# A nanobody against an archaeal general stress protein

The target is a general stress protein from Archaea, possibly a single domain of it.

Target sequence: MKMKELTSIDDLKELYNQPVVVIFKHSTRCPISAAAAREVAALEEDLPKGIILTRVLVIEQRDVSLKIADDLLVKHESPQVIVLKDGKVVYSASHYEIKKEAIKAHL

Starting nanobody, numbered sequentially along the chain: EVQLVESGGGLVQAGGSLRLFCAASGFTLSNSVVAWLRQAPGKRREWVALITAGDRTDYADSVKDRFTISRDNAKNTVSLQMNSLKPEDTAIYFCARQEAPGTALWGQGTQVTVSS

Folding the sequences together gives this model.
């Protein structure tokens, strides 16, 4: 299953209505974000069924990235992973705290 | 009637401690996403701390290691323990509970003043 790209604010409402969502905020120009991307890619390889994995590129889609932080009352950072269940934030991690097993434990 | 009410603010000397409370009536704070924000005179509102529905916590860098957010389900409150207070922490503190993405219930705020 392929990670979905978030490129429009219009995509967020449908996303927030899904039962379980993982949102990955990624910067293509940041070495810390490259390490986080490896962890997220590893998560994708054995992602449980019914879980939506998405990515937003924080530089190219800054409006989407900022809207997510505002909508969810979370700190705006990148790299950052946010886990939603029924539209509620149950977990977030940033920078080097982004680890496959930590994310998986909150799914 | 549903509302959030902040309390525990006041005047405190630099280096001191204060505990703020966010109390809910008409609904429960269990499994709720709750944030603390603050607004200093002449400044924009600043994100301070968050407790997630899964009871994970996060903090602004400026308050990390000095402030602790916690939830008490039995009392239906969320609190913010503030230690090692600085004059820069002077602000009106608000709690907010997420009702849905993009929609939150806000309290009216409580004043914290830290004198040197």
């Amino acid at each position: 299953m392929k990670m979905k790209e978030l490129t429009s604010i219009d995509d967020l409402k449908e996303l927030y209505n899904q039962p379980v969502v993982v949102i990955f905020k990624h910067s293509t120009r940041c070495p810390i974000s490259a390490a986080a991307a490896r962890e997220v890619a590893a998560l994708e390889e054995d992602l449980p069924k019914g879980i939506i994995l998405t990515r937003v590129l924080v530089i190219e889609q800054r409006d989407v990235s900022l809207k997510i932080a505002d909508d969810l009352l979370v700190k705006h950072e990148s790299p950052q992973v946010i886990v939603l269940k029924d539209g509620k934030v149950v977990y977030s991690a940033s920078h080097y705290e982004i680890k496959k097993e930590a994310i998986k434990a909150h799914l | 009637e549903v509302q959030l009410v902040e309390s525990g603010g006041g005047l405190v000397q630099a280096g001191g401690s204060l505990r703020l409370f966010c109390a809910a009536s008409g609904f429960t704070l269990s499994n709720s996403v709750v944030a603390w924000l603050r607004q200093a005179p002449g400044k924009r509102r600043e994100w301070v701390a968050l407790i997630t529905a899964g009871d994970r916590t996060d903090y602004a860098d400026s308050v990390k290691d000095r402030f602790t957010i916690s939830r008490d389900n039995a009392k239906n409150t969320v609190s913010l323990q503030m230690n090692s207070l600085k004059p820069e922490d002077t602000a009106i503190y608000f709690c907010a509970r997420q009702e849905a993405p993009g929609t939150a219930l806000w309290g009216q705020g409580t004043q914290v003043t830290v004198s040197s």

All structures and binding changes here are computed, with outcomes judged by a prediction model's score for the interface rather than by experiment.

## CDR1 and CDR2 along the target's strand

The first mutant changes the binder's valine 33 to alanine in CDR1, and glycine 54 to aspartate and arginine 56 to serine in CDR2. Val33 rests against the target's Lys88 and Val89, Gly54 grazes Val89 and Val90, and Arg56 lies on Tyr91. The combination is expected to help and becomes the current lead. Ala33 only brushes Val89, Asp54 meets Val90, and Ser56 stays against Tyr91. Asp54 and Ser56 both hydrogen-bond to the target's His106, a plausible source of the gain, though no mutation can be credited individually.

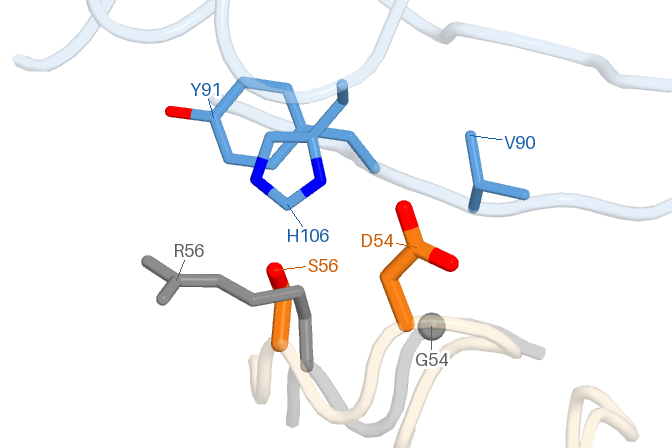
Arginine 56 to serine and glycine 54 to aspartate near Val90, Tyr91 and His106, with old side chains gray, new ones orange and target residues blue. Throughout, dashed lines are the polar contacts of just the one model drawn; some don't hold up in repeat predictions, and the text doesn't count them.

Next, aspartate 54 to serine shortens the side chain that touches the target's Val90 and bonds to His106. The score is essentially unchanged, and Asp54 stays. Ser54 gives up the histidine but, along with Ser56, hydrogen-bonds to the backbone of Val90. One polar partner apparently substitutes for another.

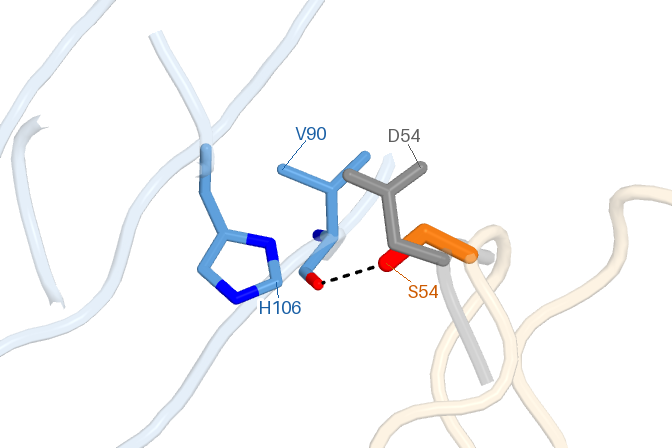
Aspartate 54 to serine, beside the target's Val90 and His106.

Another mutant combines alanine 33 to asparagine, aspartate 54 to threonine and aspartate 58 to serine. Beyond the contacts of Ala33 and Asp54, this alters a CDR2 salt bridge: Asp58 pairs with the target's Lys75, while lying near the like-charged Glu77. The mutant is inferior by the score and is dropped. Asn33 bonds to the backbone of Val89, but Thr54 hardly reaches Val90 and Ser58 finds no lasting partner. The binder's Thr52 also loses its hold on Val89 and Val90, which may matter, but the blame cannot be divided.

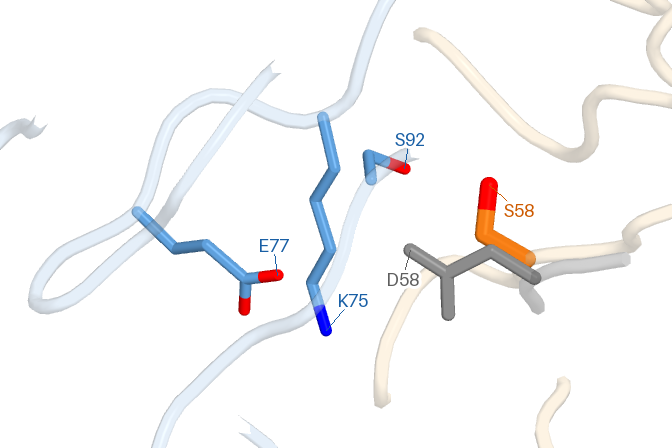
Aspartate 58 to serine, with the target's Lys75, Glu77 and Ser92.

Threonine 52 to valine tests that CDR2 residue alone. Thr52 lies against the target's Val89, Val90 and Tyr91 and hydrogen-bonds to the Val90 backbone. The change is expected to hurt badly. Val52 touches only Val90, the binder's Ala53 loses its backbone bond to Val89, and Asp54 slips off Val90. Since valine is nearly threonine's shape with a methyl in place of the hydroxyl, that hydroxyl probably anchors the loop to the strand.

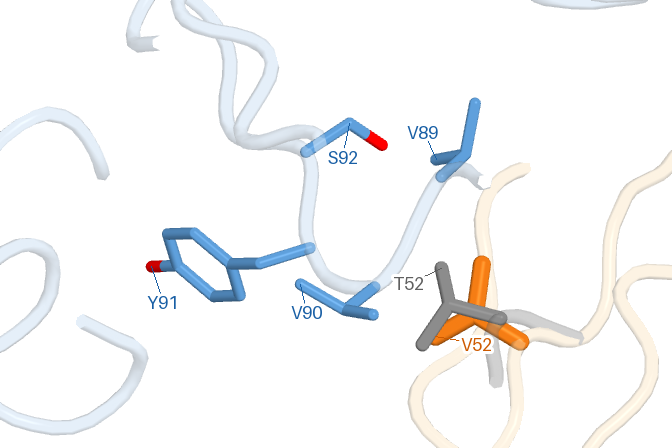
Threonine 52 to valine, against the target strand from Val89 to Ser92.

Threonine 52 to valine returns with leucine 50 to isoleucine and aspartate 58 to asparagine. In the current lead, CDR2's Leu50 skims the target's Leu73, Val74 and Val89, Thr52 grips the strand and Asp58 pairs with Lys75. By the score this mutant is far inferior, and no reliable complex emerges. Losing the Thr52 hydroxyl could be explanation enough, so little is learned about the other mutations.

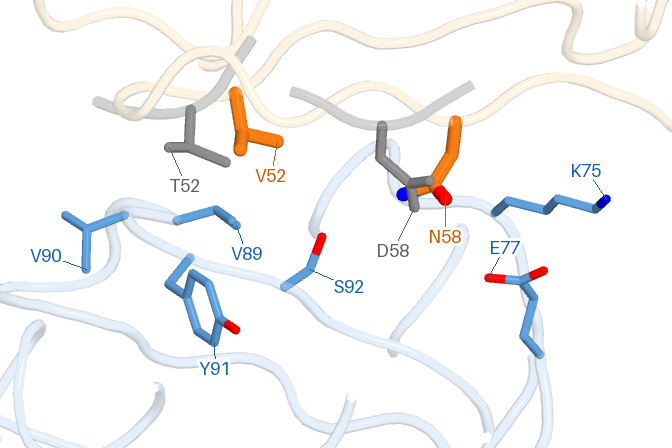
Threonine 52 to valine and aspartate 58 to asparagine, with the target's Lys75, Glu77 and Val89 to Ser92.

In CDR1, alanine 33 to threonine enlarges a residue in glancing contact with the target's Val89. This is expected to hurt, so alanine remains. Thr33 adds a hydrogen bond to the Val89 backbone and the binder's Ala53 reaches Lys88, gains that do not explain the result. Perhaps the site simply suits a small side chain.

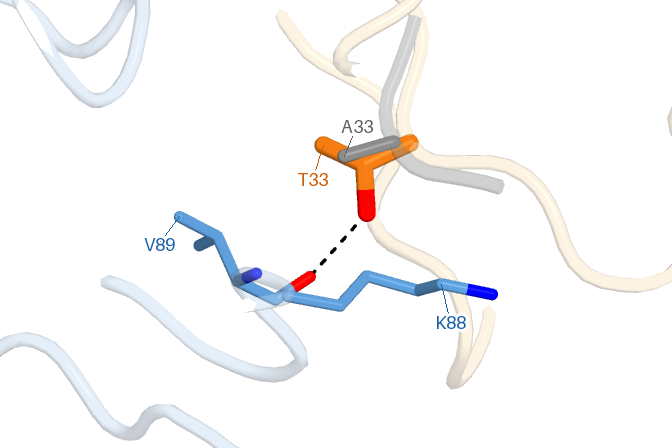
Alanine 33 to threonine, near the target's Lys88 and Val89.

Alanine 33 to isoleucine, leucine 50 to tryptophan and threonine 52 to phenylalanine then add bulk at positions that all border the target's Val89. The result is far inferior by the score, and the model cannot place the binder with confidence. Crowding and the missing hydroxyl are both likely causes.

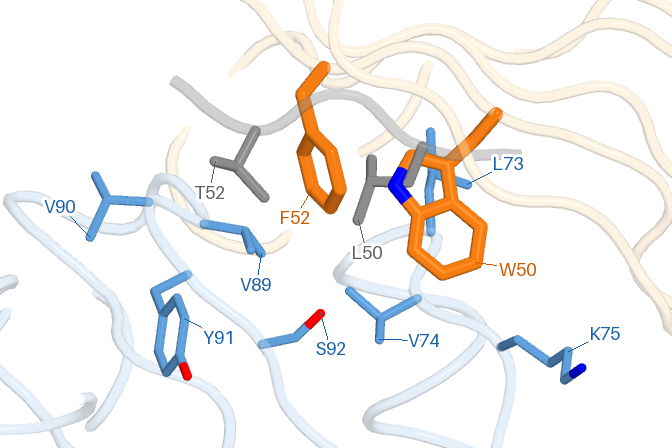
Threonine 52 to phenylalanine and leucine 50 to tryptophan, with the target's Leu73 to Lys75 and Val89 to Ser92.

Threonine 52 to tyrosine puts a hydroxyl-bearing ring in place of the residue bonded to the target's Val90 backbone. A large loss in predicted binding follows. Tyr52 touches Val89 and bonds to Ser92, but Ala53 again loses its backbone bond and Asp54 its contact with Val90. The hydroxyl evidently needs to sit on a short side chain, close to the loop.

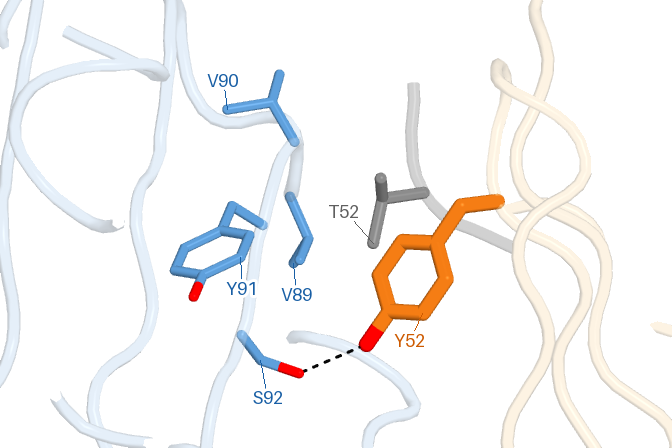
Threonine 52 to tyrosine, along the target's Val89 to Ser92.

## CDR3 and the flanking CDR positions

Aspartate 54 to asparagine, at the contact with the target's Val90 and His106, is joined by two CDR3 mutations: alanine 96 to leucine and proline 101 to tryptophan. Ala96 lightly touches the target's Leu73, while Pro101 nestles against Tyr16, Leu72 and Gly87. Together they are expected to hurt severely, and the binding geometry becomes uncertain. The larger CDR3 side chains may not fit, though neither is tested alone.

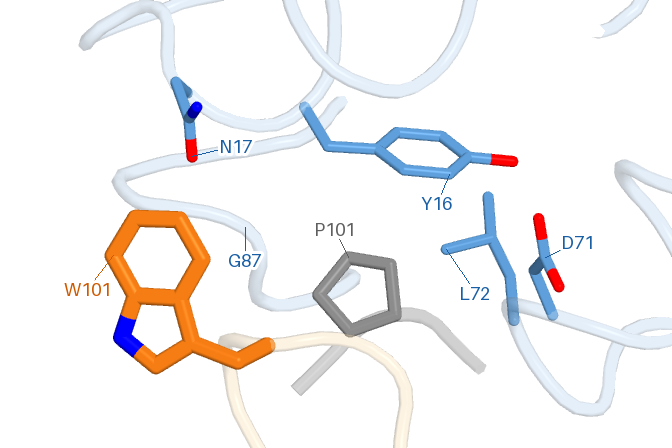
Proline 101 to tryptophan, laid onto the earlier design's pose near the target's Tyr16, Leu72 and Gly87.

Aspartate 58 to asparagine, now by itself, removes the charge that sits between the target's Lys75 and Glu77. This mutant is superior by the score and takes over as the current lead. Asn58 settles against Ser92 and hydrogen-bonds to its backbone, while the salt bridge and the bond from the binder's Tyr59 backbone to Lys75 disappear. A neutral amide probably escapes repulsion from Glu77 while reaching a partner that the shorter serine did not.

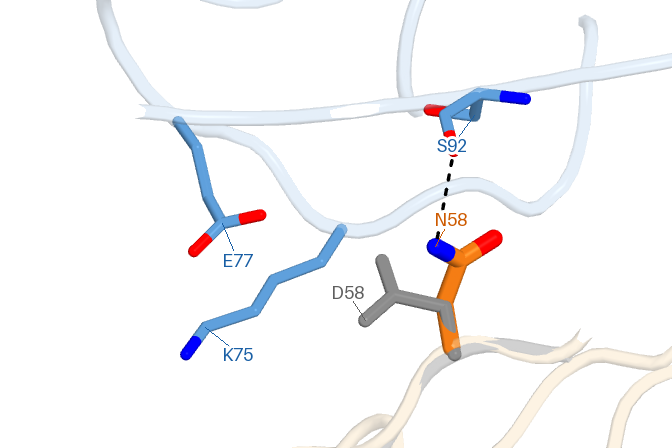
Aspartate 58 to asparagine, among the target's Lys75, Glu77 and Ser92.

The next mutant carries leucine 50 to tyrosine, aspartate 54 to lysine and proline 101 to isoleucine. These alter, respectively, a light contact around the target's Val74, the bond to His106 and the fit against Tyr16, Leu72 and Gly87. It proves far inferior by the score, with no dependable docking arrangement. Added bulk, reversed charge or the loss of proline's rigidity could each contribute.

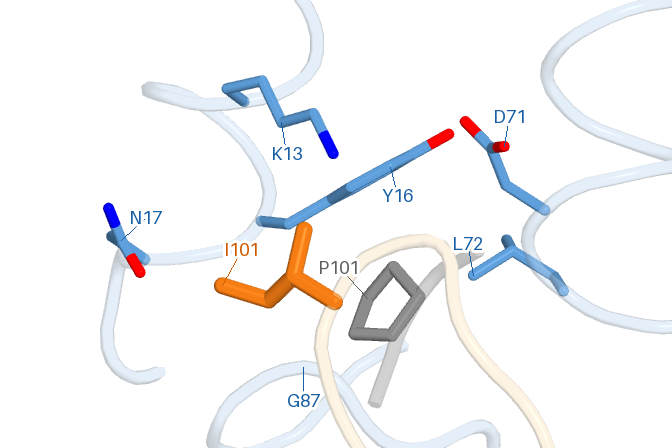
Proline 101 to isoleucine, with target residues including Tyr16, Leu72 and Gly87.

Serine 30 to arginine changes a CDR1 residue with no steady contact to the target. It makes no real difference to the score and is not kept. Arg30 finds no partner either, suggesting that the position lies outside the interface.

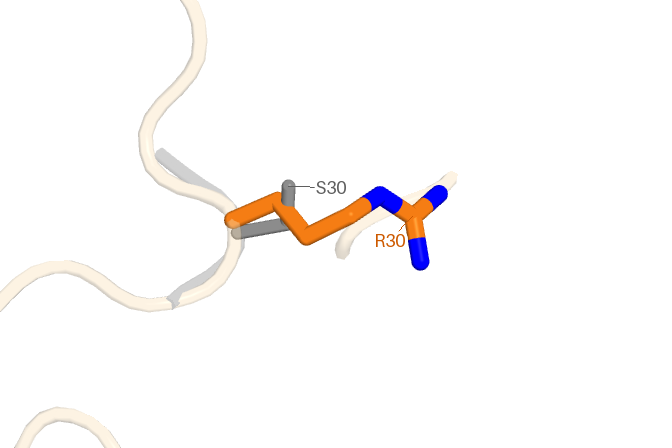
Serine 30 to arginine, with no target residue near enough to draw.

Aspartate 54 to glutamate lengthens the acid beside the target's His106, while alanine 96 to glycine and alanine 100 to glycine trim CDR3 residues that graze Leu73 and Asp71, respectively. The expected effect is neutral, and the current lead stands. Glu54 keeps Val90 and His106 and adds a salt bridge to Lys85, and the glycines stay in faint contact. The binder's Gln98, however, loses a bond to the Val89 backbone, so gains and losses may cancel.

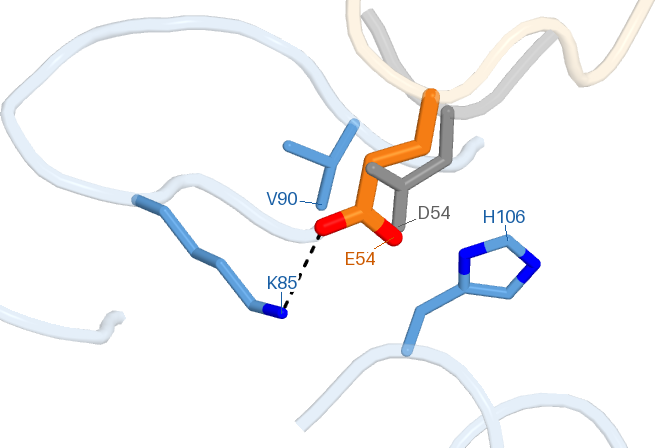
Aspartate 54 to glutamate, with the target's Lys85, Val90 and His106.

Aspartate 54 to glycine, serine 56 to phenylalanine and proline 101 to valine come next. Asp54 bonds to the target's His106, Ser56 now only skirts Val90, Tyr91 and His106, and Pro101 sits against Tyr16, Leu72 and Gly87. This set is expected to hurt greatly. Phe56 lies against Tyr91 and His106, but Gly54 loses the histidine bond and Val101 retains only Tyr16. The binder's Gly102 also loses its backbone bond to Asp71, and Asn58 loosens from Ser92. The new aromatic contact apparently cannot offset disturbances in both loops.

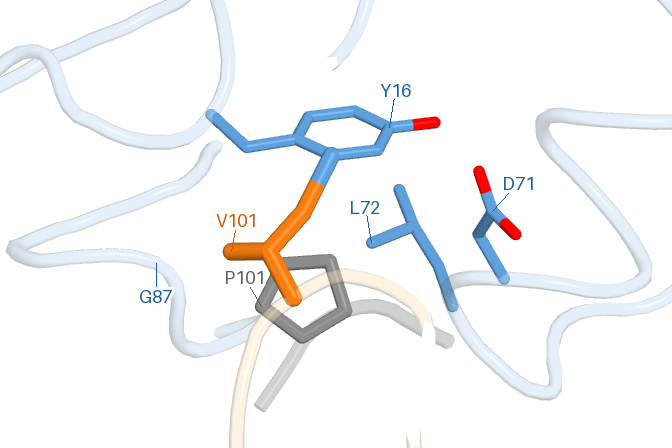
Proline 101 to valine, near the target's Tyr16, Asp71, Leu72 and Gly87.

Alanine 96 to phenylalanine places a ring at the base of CDR3, where the methyl group just reaches the target's Leu73. The score marks it as far inferior, and no trustworthy pose is found. As the leucine-containing mutant also hinted, there seems to be little room here.

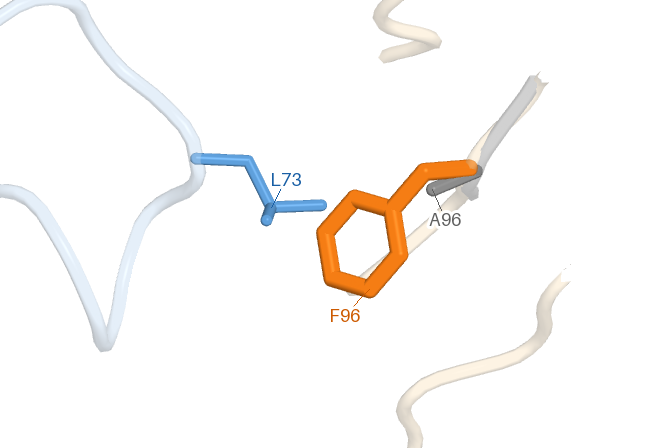
Alanine 96 to phenylalanine, laid onto the earlier design's pose beside the target's Leu73.

Glycine 102 to valine alters the CDR3 residue whose backbone hydrogen-bonds to that of the target's Asp71. The mutation is expected to help, and this mutant becomes the current lead. Val102 itself makes no lasting contact, and Pro101 leaves Leu72 and Gly87. Instead, the binder's Gln98 closes against Leu72 and Leu73, and Ala35 against Leu73. Valine allows fewer backbone conformations than glycine, so it probably acts indirectly by reshaping the loop.

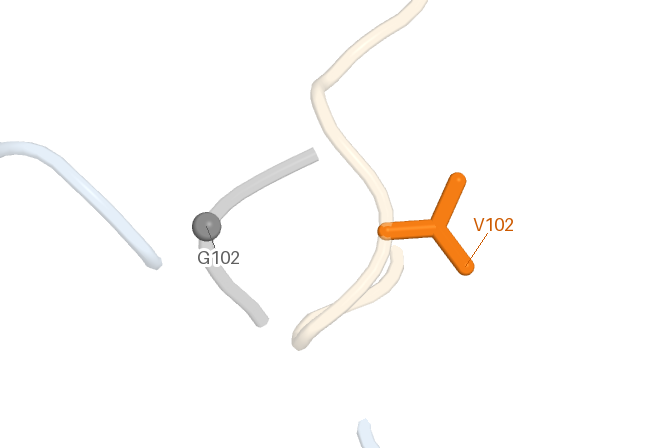
Glycine 102 to valine, with the old binder laid onto the new pose and no target residue close enough to draw.

Aspartate 54 to serine is revisited in this background, where Asp54 touches the target's Val90 and His106 and bonds to the latter. Again the score holds about level, and Asp54 stays. Ser54 and Ser56 bond to the Val90 backbone, and the binder's Asn31 and Ala53 reach Lys88, while its Asp61 loses a salt bridge to Lys75. The exchanges appear to balance.

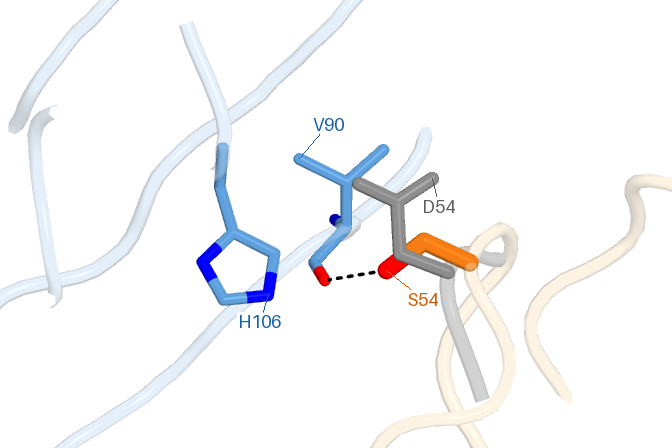
Aspartate 54 to serine in the Val102 background, beside the target's Val90 and His106.

## The whole interface

The best design carries Ala33, Asp54, Ser56, Asn58 and Val102. It is far superior to the starting nanobody by the score, and its interface is predicted with confidence.

Final sequence: EVQLVESGGGLVQAGGSLRLFCAASGFTLSNSAVAWLRQAPGKRREWVALITADDSTNYADSVKDRFTISRDNAKNTVSLQMNSLKPEDTAIYFCARQEAPVTALWGQGTQVTVSS

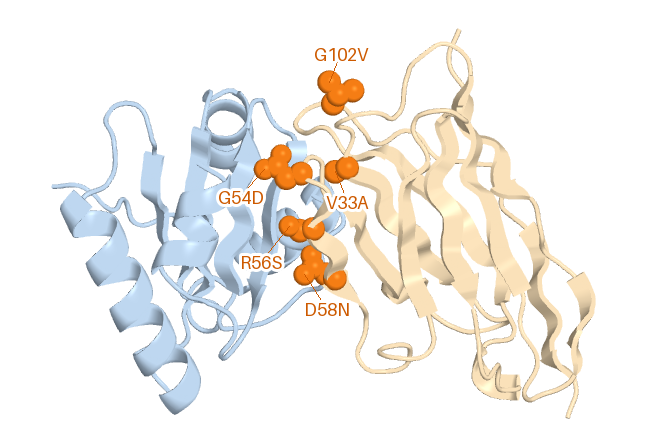
The final complex, with the target pale blue, the binder pale orange and side chains that differ from the start as orange spheres.

The predictions favor a binder that hydrogen-bonds to the target's backbone from Gly87 to Ser92. In CDR2, that means threonine at 52 against Val90, the backbone of Ala53 against Val89, and a neutral amide at 58 for Ser92. Position 54, near His106, accepts aspartate or serine, and apparently glutamate. In CDR3, Gln98 and Ala100 continue the backbone bonding, Pro101 rests against the helix bearing Lys13, Tyr16 and Asn17, and valine is preferred to glycine at 102. The target's Leu73 is covered by the binder's Ala35, Gln98, Ala104 and Trp106, while framework residues Trp47 and Asp61 hold Lys75.

The predictions argue against losing the short hydroxyl side chain at 52 or enlarging the alanines at 33 and 96. Replacing Leu50 or Pro101 also looks risky, although both were changed only alongside other mutations.